# Binding the mixed surface of RimP: a strand, a greasy patch and a ring of acids

How can one small protein satisfy a surface that is greasy in the middle, acidic along one side, and edged by a strand whose backbone still wants hydrogen-bonding partners? That is the problem posed by this site on ribosome maturation factor RimP from Brevibacterium, a protein that helps assemble the small ribosomal subunit. Every pose and ranking below is a structure prediction model's opinion of the interface; none is a laboratory result.

Target sequence: MKNEAQQVTDLIRTPLSQAGLIVEDVKAHAAGQYRKVTVVIDLDTDTSDPVSLDTIAQATKIVSELIDDVELFNDKPYDLEVTSPGATRELTAKRHFLRNRGRNLDVRTNGPTYTGELVDVTDKGITLMDTKKVDYVIPFSDITKAKVVLKFR

Starting binder, 76 residues: MAELSDDYNFTIRIYRPRPGGKDPSPSLIISRLDENGEPTDERLELDLEEFKRMGPEELAERFEAAVELFRQRRRQ

Backbone model:
């Protein structure tokens, strides 16, 4: 049985890459006639700019057309959601940290947990700065979990 | 005057019903996301054919208009 999430991923990855976008995740749920597909995209850049309305609209037009052109769902009803990563997404690759420079992180290690602003990212690790302007250099190899600190309005 | 930045995150959800039936036309909802990646009340609903015809400038204008109307109702 073919995995619908993988089928969607294989269909969309290259066209989205040509538009400067990375496929971060695809989820698909199918129960009888019902289909729900969620595509998470992000910018293929080292900047921390959020994903704009124009970018999500462009991605949505690309993904929707590709699904329809190959008749992936064979005229069955479906929900398609195209979105970007949330702030609480776990950071696991250098790319994820680069996209979140300037944000406050909570970083767990085998020893202490650090909280601070992400001020530098290198091939070896990250630097957090706390509210007292003290820098902590943390190698990637020491990190067991990292996430952006949640902020409500 | 209200300078809405393109730096917000968004989601677009499309509902595509069965073709040829009595089902409604395909529609979509565009929502601004909060810091958790959850859709907010700042949203615009369109039918799919409207969305396909819009260029980026018209889409942004339509979305900003919808947000402004929501903000006015929330205040008083």
């Amino acid at each position: 049985m073919k995995n619908e999430a993988q089928q969607v991923t294989d269909l969309i990855r290259t066209p989205l890459s040509q538009a400067g976008l990375i496929v971060e995740d695809v989820k698909a749920h199918a129960a009888g006639q019902y289909r729900k597909v969620t595509v998470v995209i992000d910018l293929d850049t080292d900047t921390s700019d959020p994903v704009s309305l124009d970018t999500i609209a462009q991605a949505t037009k690309i993904v929707s057309e590709l699904i329809d052109d190959v008749e992936l769902f064979n005229d069955k009803p479906y929900d398609l959601e195209v979105t970007s990563p949330g702030a609480t997404r776990e950071l696991t690759a250098k790319r994820h940290f680069l996209r979140n420079r300037g944000r406050n992180l909570d970083v767990r290690t085998n020893g202490p947990t650090y909280t601070g602003e992400l001020v530098d990212v290198t091939d070896k690790g990250i630097t957090l700065m706390d509210t007292k302007k003290v820098d902590y250099v943390i190698p990637f190899s020491d990190i067991t979990k990292a996430k952006v600190v949640l902020k409500f309005r | 005057m209200a300078e809405l930045s393109d730096d917000y995150n968004f989601t677009i959800r499309i509902y595509r019903p069965r073709p040829g039936g009595k089902d409604p036309s395909p529609s979509l909802i565009i929502s601004r996301l909060d810091e958790n990646g959850e859709p907010t009340d700042e949203r615009l609903e369109l039918d799919l054919e409207e969305f396909k015809r819009m260029g980026p400038e018209e889409l942004a204008e339509r979305f900003e208009a919808a947000v402004e109307l929501f903000r006015q109702r929330r205040r008083q």

The target's helix offers L53, I56, A57 and T60. Its strand runs through Y78, D79, L80, E81, V82 and T83, and loops around G86 to T88 and V149 to R153 flank it. In the starting pose the binder's first strand (residues 10 to 16) pairs with the target's strand, while its helices cover the target's helix.

## Strand 1 and the loop at position 37

What happens if the strand's opening changes from greasy-then-small to polar-then-aromatic? The mutant is F10N + T11Y. In the starting binder, F10 lies against target S52 and L53, and T11 hydrogen-bonds to E81 and to the backbone of V82 while touching T83.

Prediction: the mutant scores far below the start, which remains the best design so far. N10 keeps only a hydrogen bond from its own backbone to T83, and Y11 rests on E81. The likely reason is that asparagine cannot replace phenylalanine's greasy contact with L53.

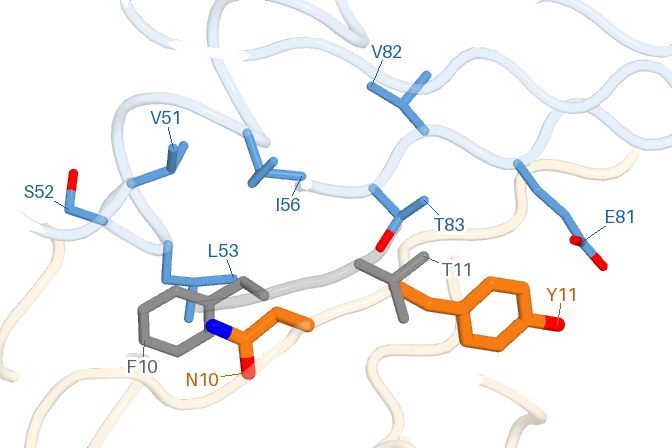
Close-up of F10N + T11Y near target residues V51, S52, L53, I56, E81, V82 and T83, with the old side chains gray, the new ones orange and the target's residues blue. Each close-up shows one of several predicted models, with close polar atoms joined by dashes; some don't hold up in repeat predictions, and the text doesn't count them.

Can the binder trade a charge on the strand for one on a loop? The mutant is R13I + G37D. R13 forms a salt bridge with target D79; G37 has no lasting contact with the target.

Prediction: the pair is computed to be favorable, and the mutant becomes the best design so far. I13 now sits against E81. D37 touches G86 and T88, and its side chain hydrogen-bonds to T88 and to the backbone of A87 and T88. Aspartate probably helps by bringing a polar group that glycine lacks, though R13I is not tested apart from it.

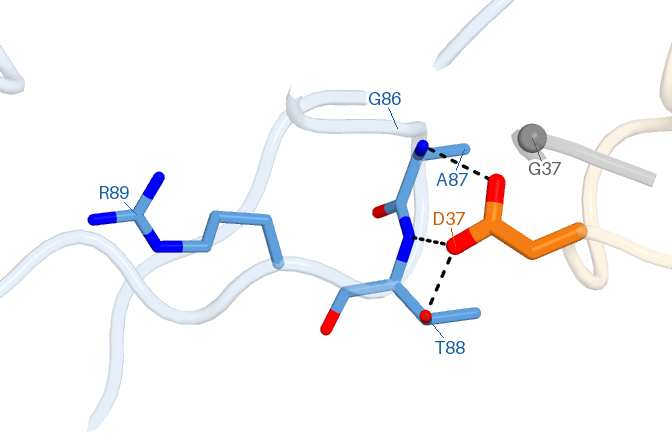
Close-up of G37D near target residues G86, A87, T88 and R89.

Does the strand accept a larger residue at 11 together with a positive charge at 15? The mutant is T11Y + Y15R. T11 hydrogen-bonds to target E81 and packs on it, while Y15 only grazes D79.

Prediction: it ranks far lower, so both replacements are dropped. Y11 keeps the E81 contacts and R15 gains a salt bridge with D79, but N9 loses its hydrogen bonds to T83 and the backbone of S84, and I12 leaves A57. The new ion pair apparently does not repay those losses.

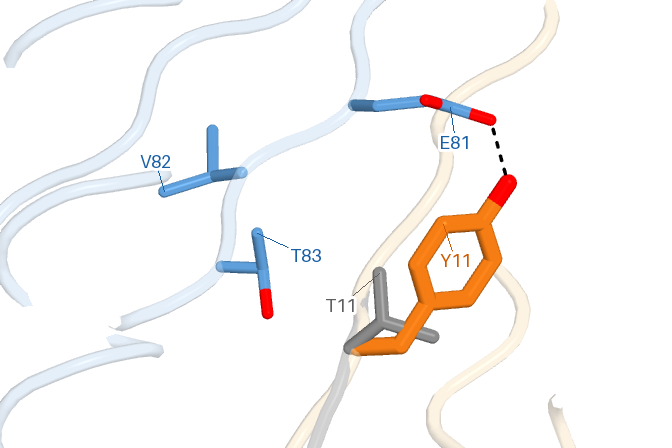
Close-up of T11Y near target residues E81, V82 and T83.

## The loop at 35, strand 1 and helix 2

Are a loop acid and a helix phenylalanine open to small polar changes? The mutant is E35S + F63Y. E35 brushes target A87 and T88; F63 packs on L53.

Prediction: it scores level with the best design so far, which is kept. S35 reaches L150 and F152, and Y63 still covers L53. Tyrosine keeps the aromatic ring, which probably explains why that contact survives.

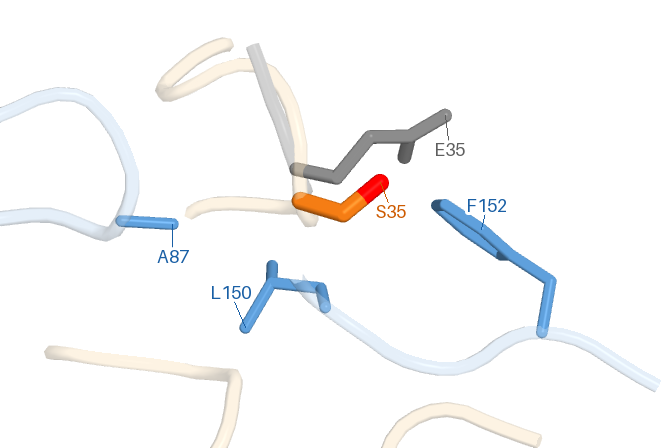
Close-up of E35S near target residues A87, L150 and F152.

How much does the strand depend on its greasy side chains? The mutant is F10A + I14T. F10 packs on target L53 and I56, with its backbone bonded to T83; I14 covers T60 and L80 and pairs backbone to backbone with L80.

Prediction: the mutant ranks far below the best design so far, which stands. The model reaches no reliable placement, so new contacts cannot be read. Both replacements remove greasy bulk, a plausible cause, but their shares cannot be separated.

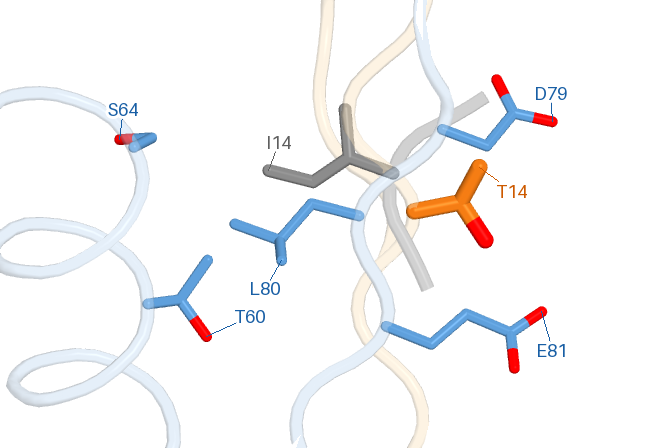
Close-up of I14T near target residues T60, S64, D79, L80 and E81.

Does the polar-then-aromatic opening fare differently beside D37 and a new helix tyrosine? The mutant is F10N + T11Y + E64Y. F10 covers target L53 and I56, T11 bonds to and packs on E81, and E64 has no lasting target contact.

Prediction: this combination is computed to be favorable and becomes the best design so far. The pose shifts. Y11 takes over F10's former role, packing on L53 and I56 with its backbone bonded to T83. N10's side chain hydrogen-bonds to T83, S84 and the backbone of S84, and Y64 covers L53. The gain plausibly comes from aromatic side chains meeting greasy L53 while asparagine meets polar residues; no single replacement can claim it.

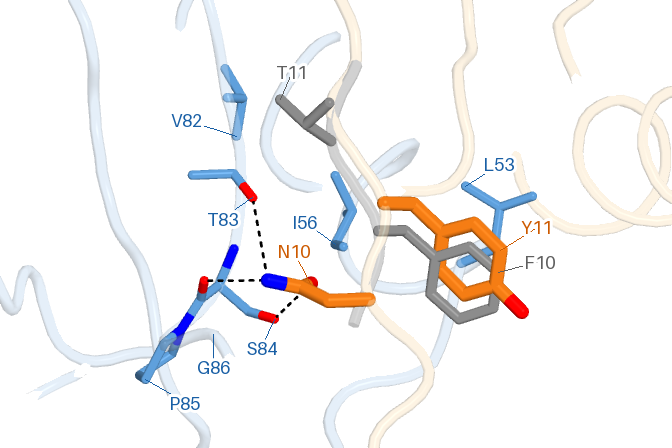
Close-up of F10N + T11Y near target residues L53, I56, V82, T83, S84, P85 and G86.

## Strand 1 and the two helices

In this shifted pose, would arginine suit position 14? The mutant is I14R + K52R. I14 now lies against target D79 and E81, and K52 comes only marginally near K61.

Prediction: it scores about even, and the best design so far is unchanged. R14 packs on the same two acids, R52 stays marginal, and R18 gains a salt bridge with D75. Arginine's long side chain can cover the same surface, but the model shows no salt bridge from R14.

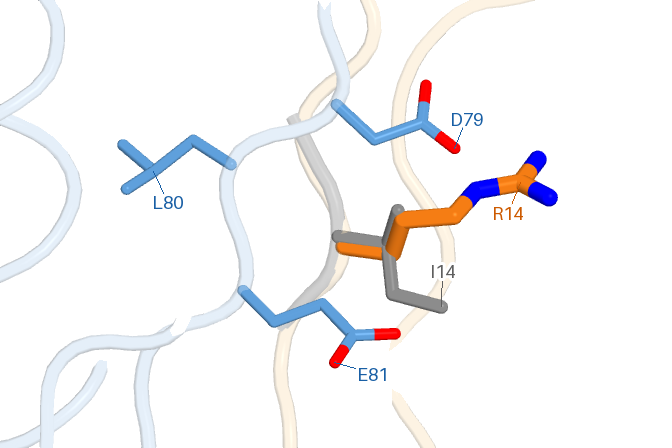
Close-up of I14R near target residues D79, L80 and E81.

Is it worth removing a negative charge near another one? The mutant is E57R + L59I. E57 sits close to target D54, like charge beside like, and L59 packs on A57.

Prediction: no real change in rank, so neither replacement is carried forward. R57 has only a marginal contact with D54, and I59 still packs on A57. Reversing the charge should ease repulsion, but no salt bridge appears to add to that.

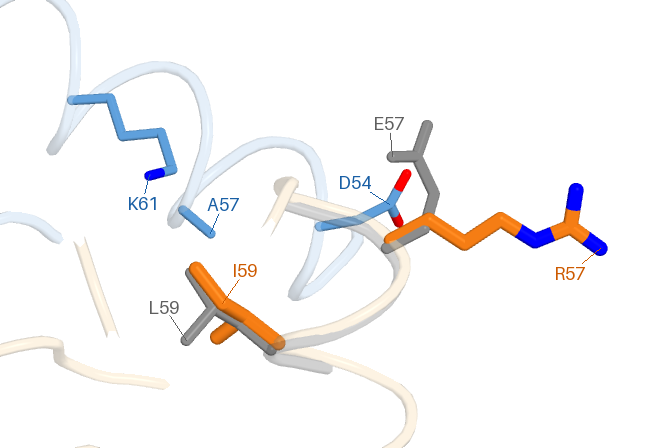
Close-up of L59I + E57R near target residues D54, A57 and K61.

## The loop at 19 to 21, strands 1 and 2

Can more bulk fill the edges of the site? The mutant is G20A + I30W. G20 comes near target P77 without settling on it, and I30 packs on L53.

Prediction: the mutant ranks lower, and the best design so far holds. A20 does pack on P77 and W30 on L53, but Y11 loses I56, I13 loses L53 and P56 loses D54. Tryptophan's size may crowd its neighbors, though G20A is not ruled out.

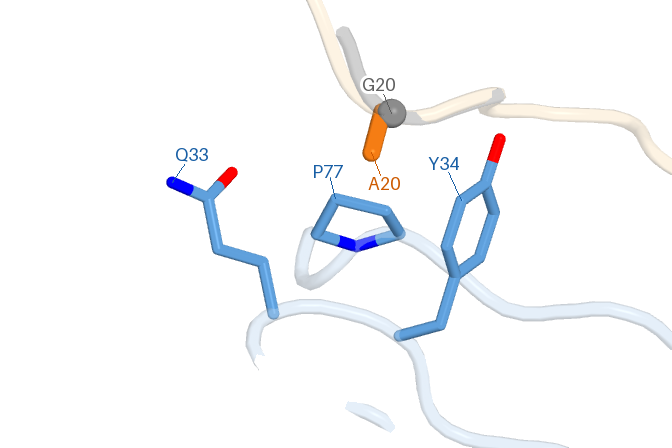
Close-up of G20A near target residues Q33, Y34 and P77.

Would a charged, stiffer loop grip better? The mutant is P19R + G21P. P19 just reaches target P77, and G21 touches nothing lasting.

Prediction: it scores neither above nor below in any meaningful way, and the best design so far stays. R19 forms a salt bridge with D79 and R18 one with D75, while P21 remains without contact. The contacts alone do not explain why two new ion pairs bring no gain.

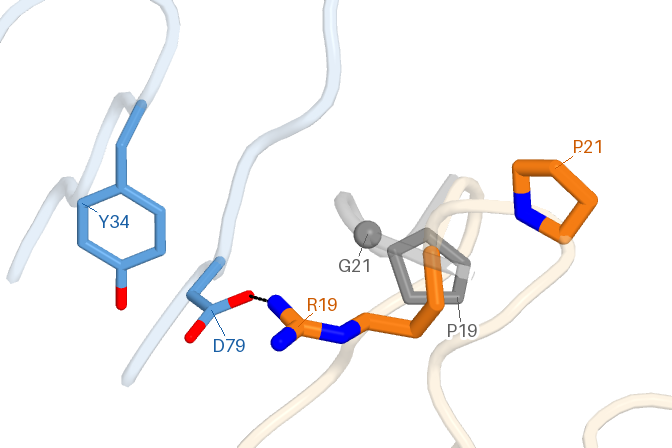
Close-up of P19R + G21P near target residues Y34 and D79.

Does arginine at 14 behave differently beside a changed first residue? The mutant is M1N + I14R. M1 has no lasting target contact; I14 packs on D79 and E81.

Prediction: the ranking barely moves, and the best design so far is retained. N1 also stays free of the target, R14 covers the same acids, and R18 again pairs with D75. Unchanged contacts at 14 fit an unchanged ranking.

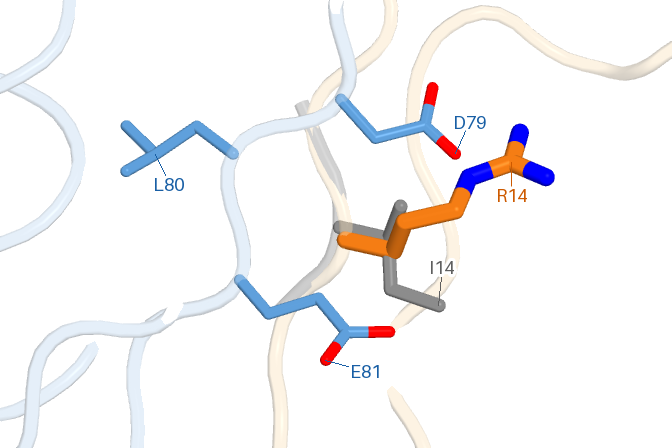
Close-up of I14R near target residues D79, L80 and E81.

## The strand's opening, its middle and helix 2

With Y11 in place, is phenylalanine welcome again at 10? The mutant is A2S + N10F + E57S. A2 grazes target R153, N10 hydrogen-bonds to T83, S84 and the backbone of S84, and E57 sits near like-charged D54.

Prediction: the mutant is computed to be unfavorable, and N10 stays in the best design so far. F10 packs on L53 and I56 with its backbone bonded to T83, S2 loses contact, and S57 has little to do with D54. Losing N10's polar bonds is a likely cost, but the three replacements are not separated.

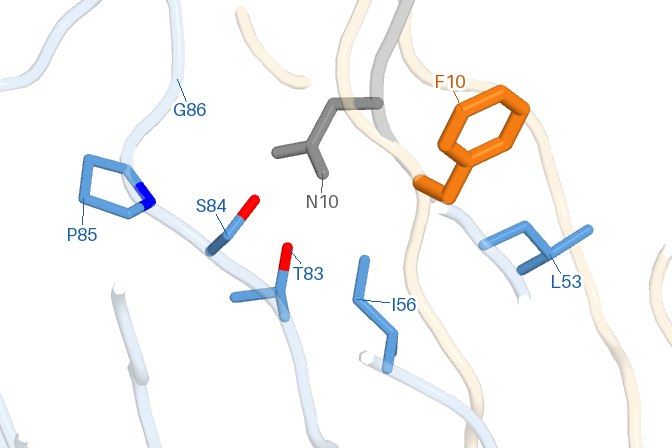
Close-up of N10F near target residues L53, I56, T83, S84, P85 and G86.

Can charge be spread along the strand and the loop after it? The mutant is I14R + P19R + G20D. I14 packs on target D79 and E81, while P19 and G20 make only slight contact with P77.

Prediction: it comes out level, and the best design so far remains. R14 again covers D79 and E81, R19 has no lasting contact, and D20 merely nears Y34. R18 gains its salt bridge with D75, but I13 leaves L53 and E35 leaves F152; such gains and losses may offset each other.

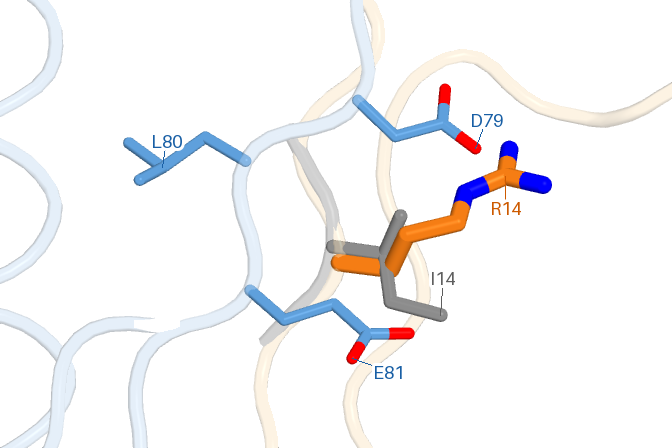
Close-up of I14R near target residues D79, L80 and E81.

Does the greasy patch need rings, or just grease? The mutant is Y11I + A60G + Y64H. Y11 covers target L53 and I56 with its backbone bonded to T83, A60 packs on L53 and D54, and Y64 packs on L53.

Prediction: it scores below the best design so far, which is kept. I11 holds all of Y11's listed contacts, but G60 hardly reaches L53 and H64 loses the target. Reduced cover over L53 from helix 2 is the likelier cause, although Y11I may contribute.

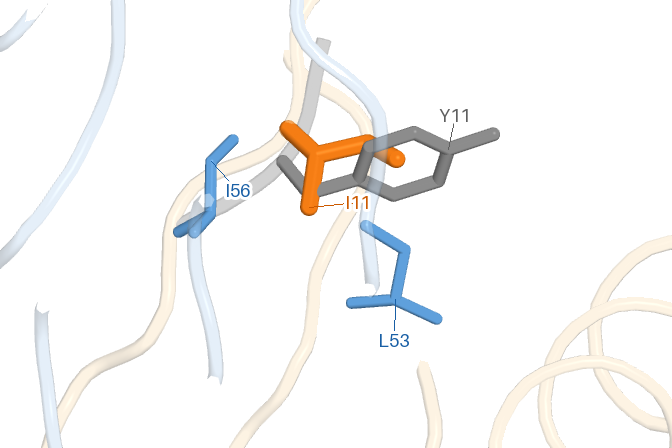
Close-up of Y11I near target residues L53 and I56.

## The loop at 37, helix 1 and both ends of strand 1

How replaceable are the loop's acid and helix 1's ring? The mutant is L28M + D37P + F51M. L28 skims target T60. D37 touches G86 and T88 and hydrogen-bonds to T88 and the backbone of A87 and T88. F51 packs on T60 and K61, with its backbone bonded to K61.

Prediction: the mutant ranks far lower and is set aside. The model gives no dependable pose, so its contacts stay unknown. Proline cannot supply aspartate's charged, hydrogen-bonding side chain, a likely part of the loss, but the other two replacements may share it.

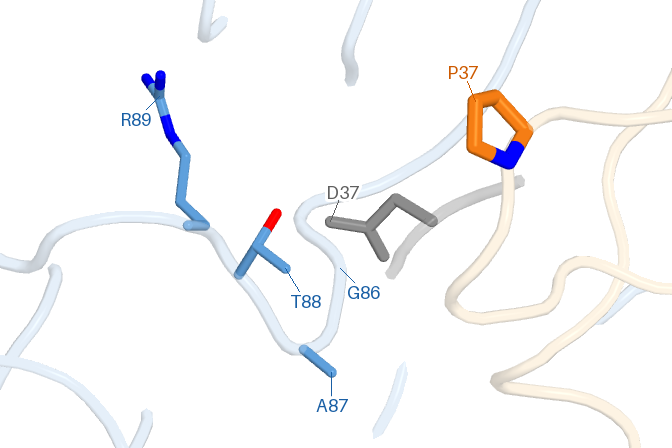
Close-up of D37P near target residues G86, A87, T88 and R89, with the variant laid onto the earlier design's pose.

What if the strand loses two tyrosines and an arginine? The mutant is Y11L + Y15R + R18P. Y11 covers target L53 and I56. Y15 packs on S64, D68 and L80, bonds to D68 and pairs with L80 through the backbone. R18 touches D75 and Y78, bonds to the backbone of K76 and pairs with Y78's backbone.

Prediction: it scores far below, so the best design so far keeps all three residues. The pose shifts: L11 moves to E81 and T83, R15 to D79 and P18 to P77. Proline lacks arginine's charge and polar side chain, which may explain part of the loss, but the replacements act together.

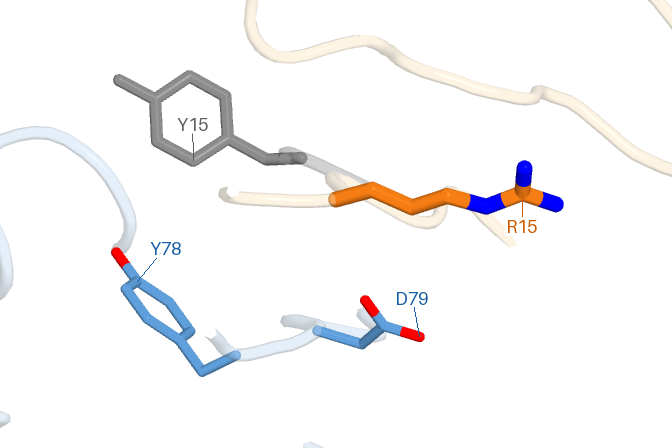
Close-up of Y15R near target residues Y78 and D79, with the old binder laid onto the new pose.

Can a larger ring at 11 make up for losing one at 8? The mutant is Y8E + Y11W. Y8 packs on target V148 and L150 and bonds to the backbone of V149; Y11 covers L53 and I56, its backbone bonded to T83.

Prediction: it ranks about the same, so the best design so far is kept. E8 retains only L150, while W11 keeps Y11's contacts and adds S52. Tryptophan's larger surface may balance what position 8 gives up.

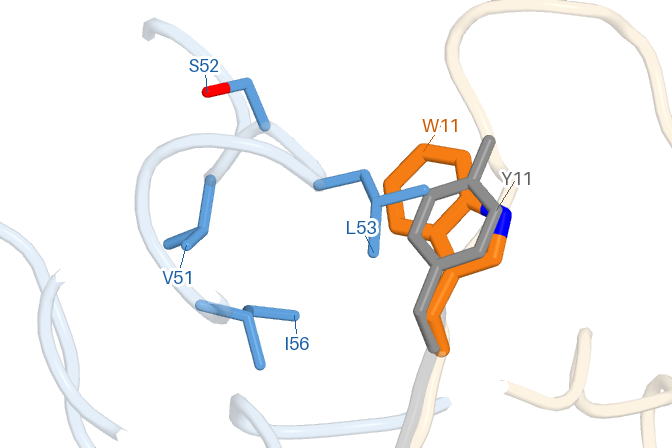
Close-up of Y11W near target residues V51, S52, L53 and I56.

## What this target wants from a binder

The overall best design carries F10N, T11Y, R13I, G37D and E64Y, and it ranks far above the start, with a confidently predicted interface.

Final binder: MAELSDDYNNYIIIYRPRPGGKDPSPSLIISRLDENDEPTDERLELDLEEFKRMGPEELAERFYAAVELFRQRRRQ

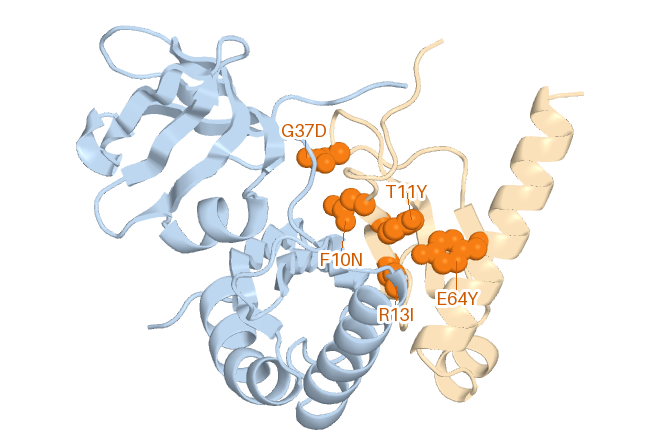
The whole final complex, with the target pale blue, the binder pale orange and the side chains that differ from the start as orange spheres.

Which positions carry the interface? The predictions favor greasy and aromatic side chains over the target's L53, I56 and A57. Tyrosine or tryptophan at 11 holds up in the final pose, while isoleucine and leucine appear only in lower-ranked combinations. Phenylalanine or tyrosine at 63 and leucine or isoleucine at 59 seem interchangeable. Tyrosine at 64 is the better-supported choice, and I30, F51 and A60 are best left alone, since changes there appear only in losing groups.

Where does polarity belong? Asparagine at 10 suits target T83 and S84, but only once the pose brings it there; the same residue accompanies a large loss in the starting pose. Aspartate at 37 suits the G86 to T88 loop, and R16 and R18 suit the acids and backbone around D75 to D79. Position 14 tolerates isoleucine or arginine in the final pose, with no computed advantage for arginine.

What is best avoided? Arginine at 15 appears in two mutants, both far lower, even though it reaches D79 each time. Proline at 37 or 18 also accompanies large losses. These cautions stay provisional, because every mutant combines replacements. The broad lesson is that a new salt bridge alone rarely raises the predicted ranking here; keeping the strand's pose and the cover over L53 appears to matter more.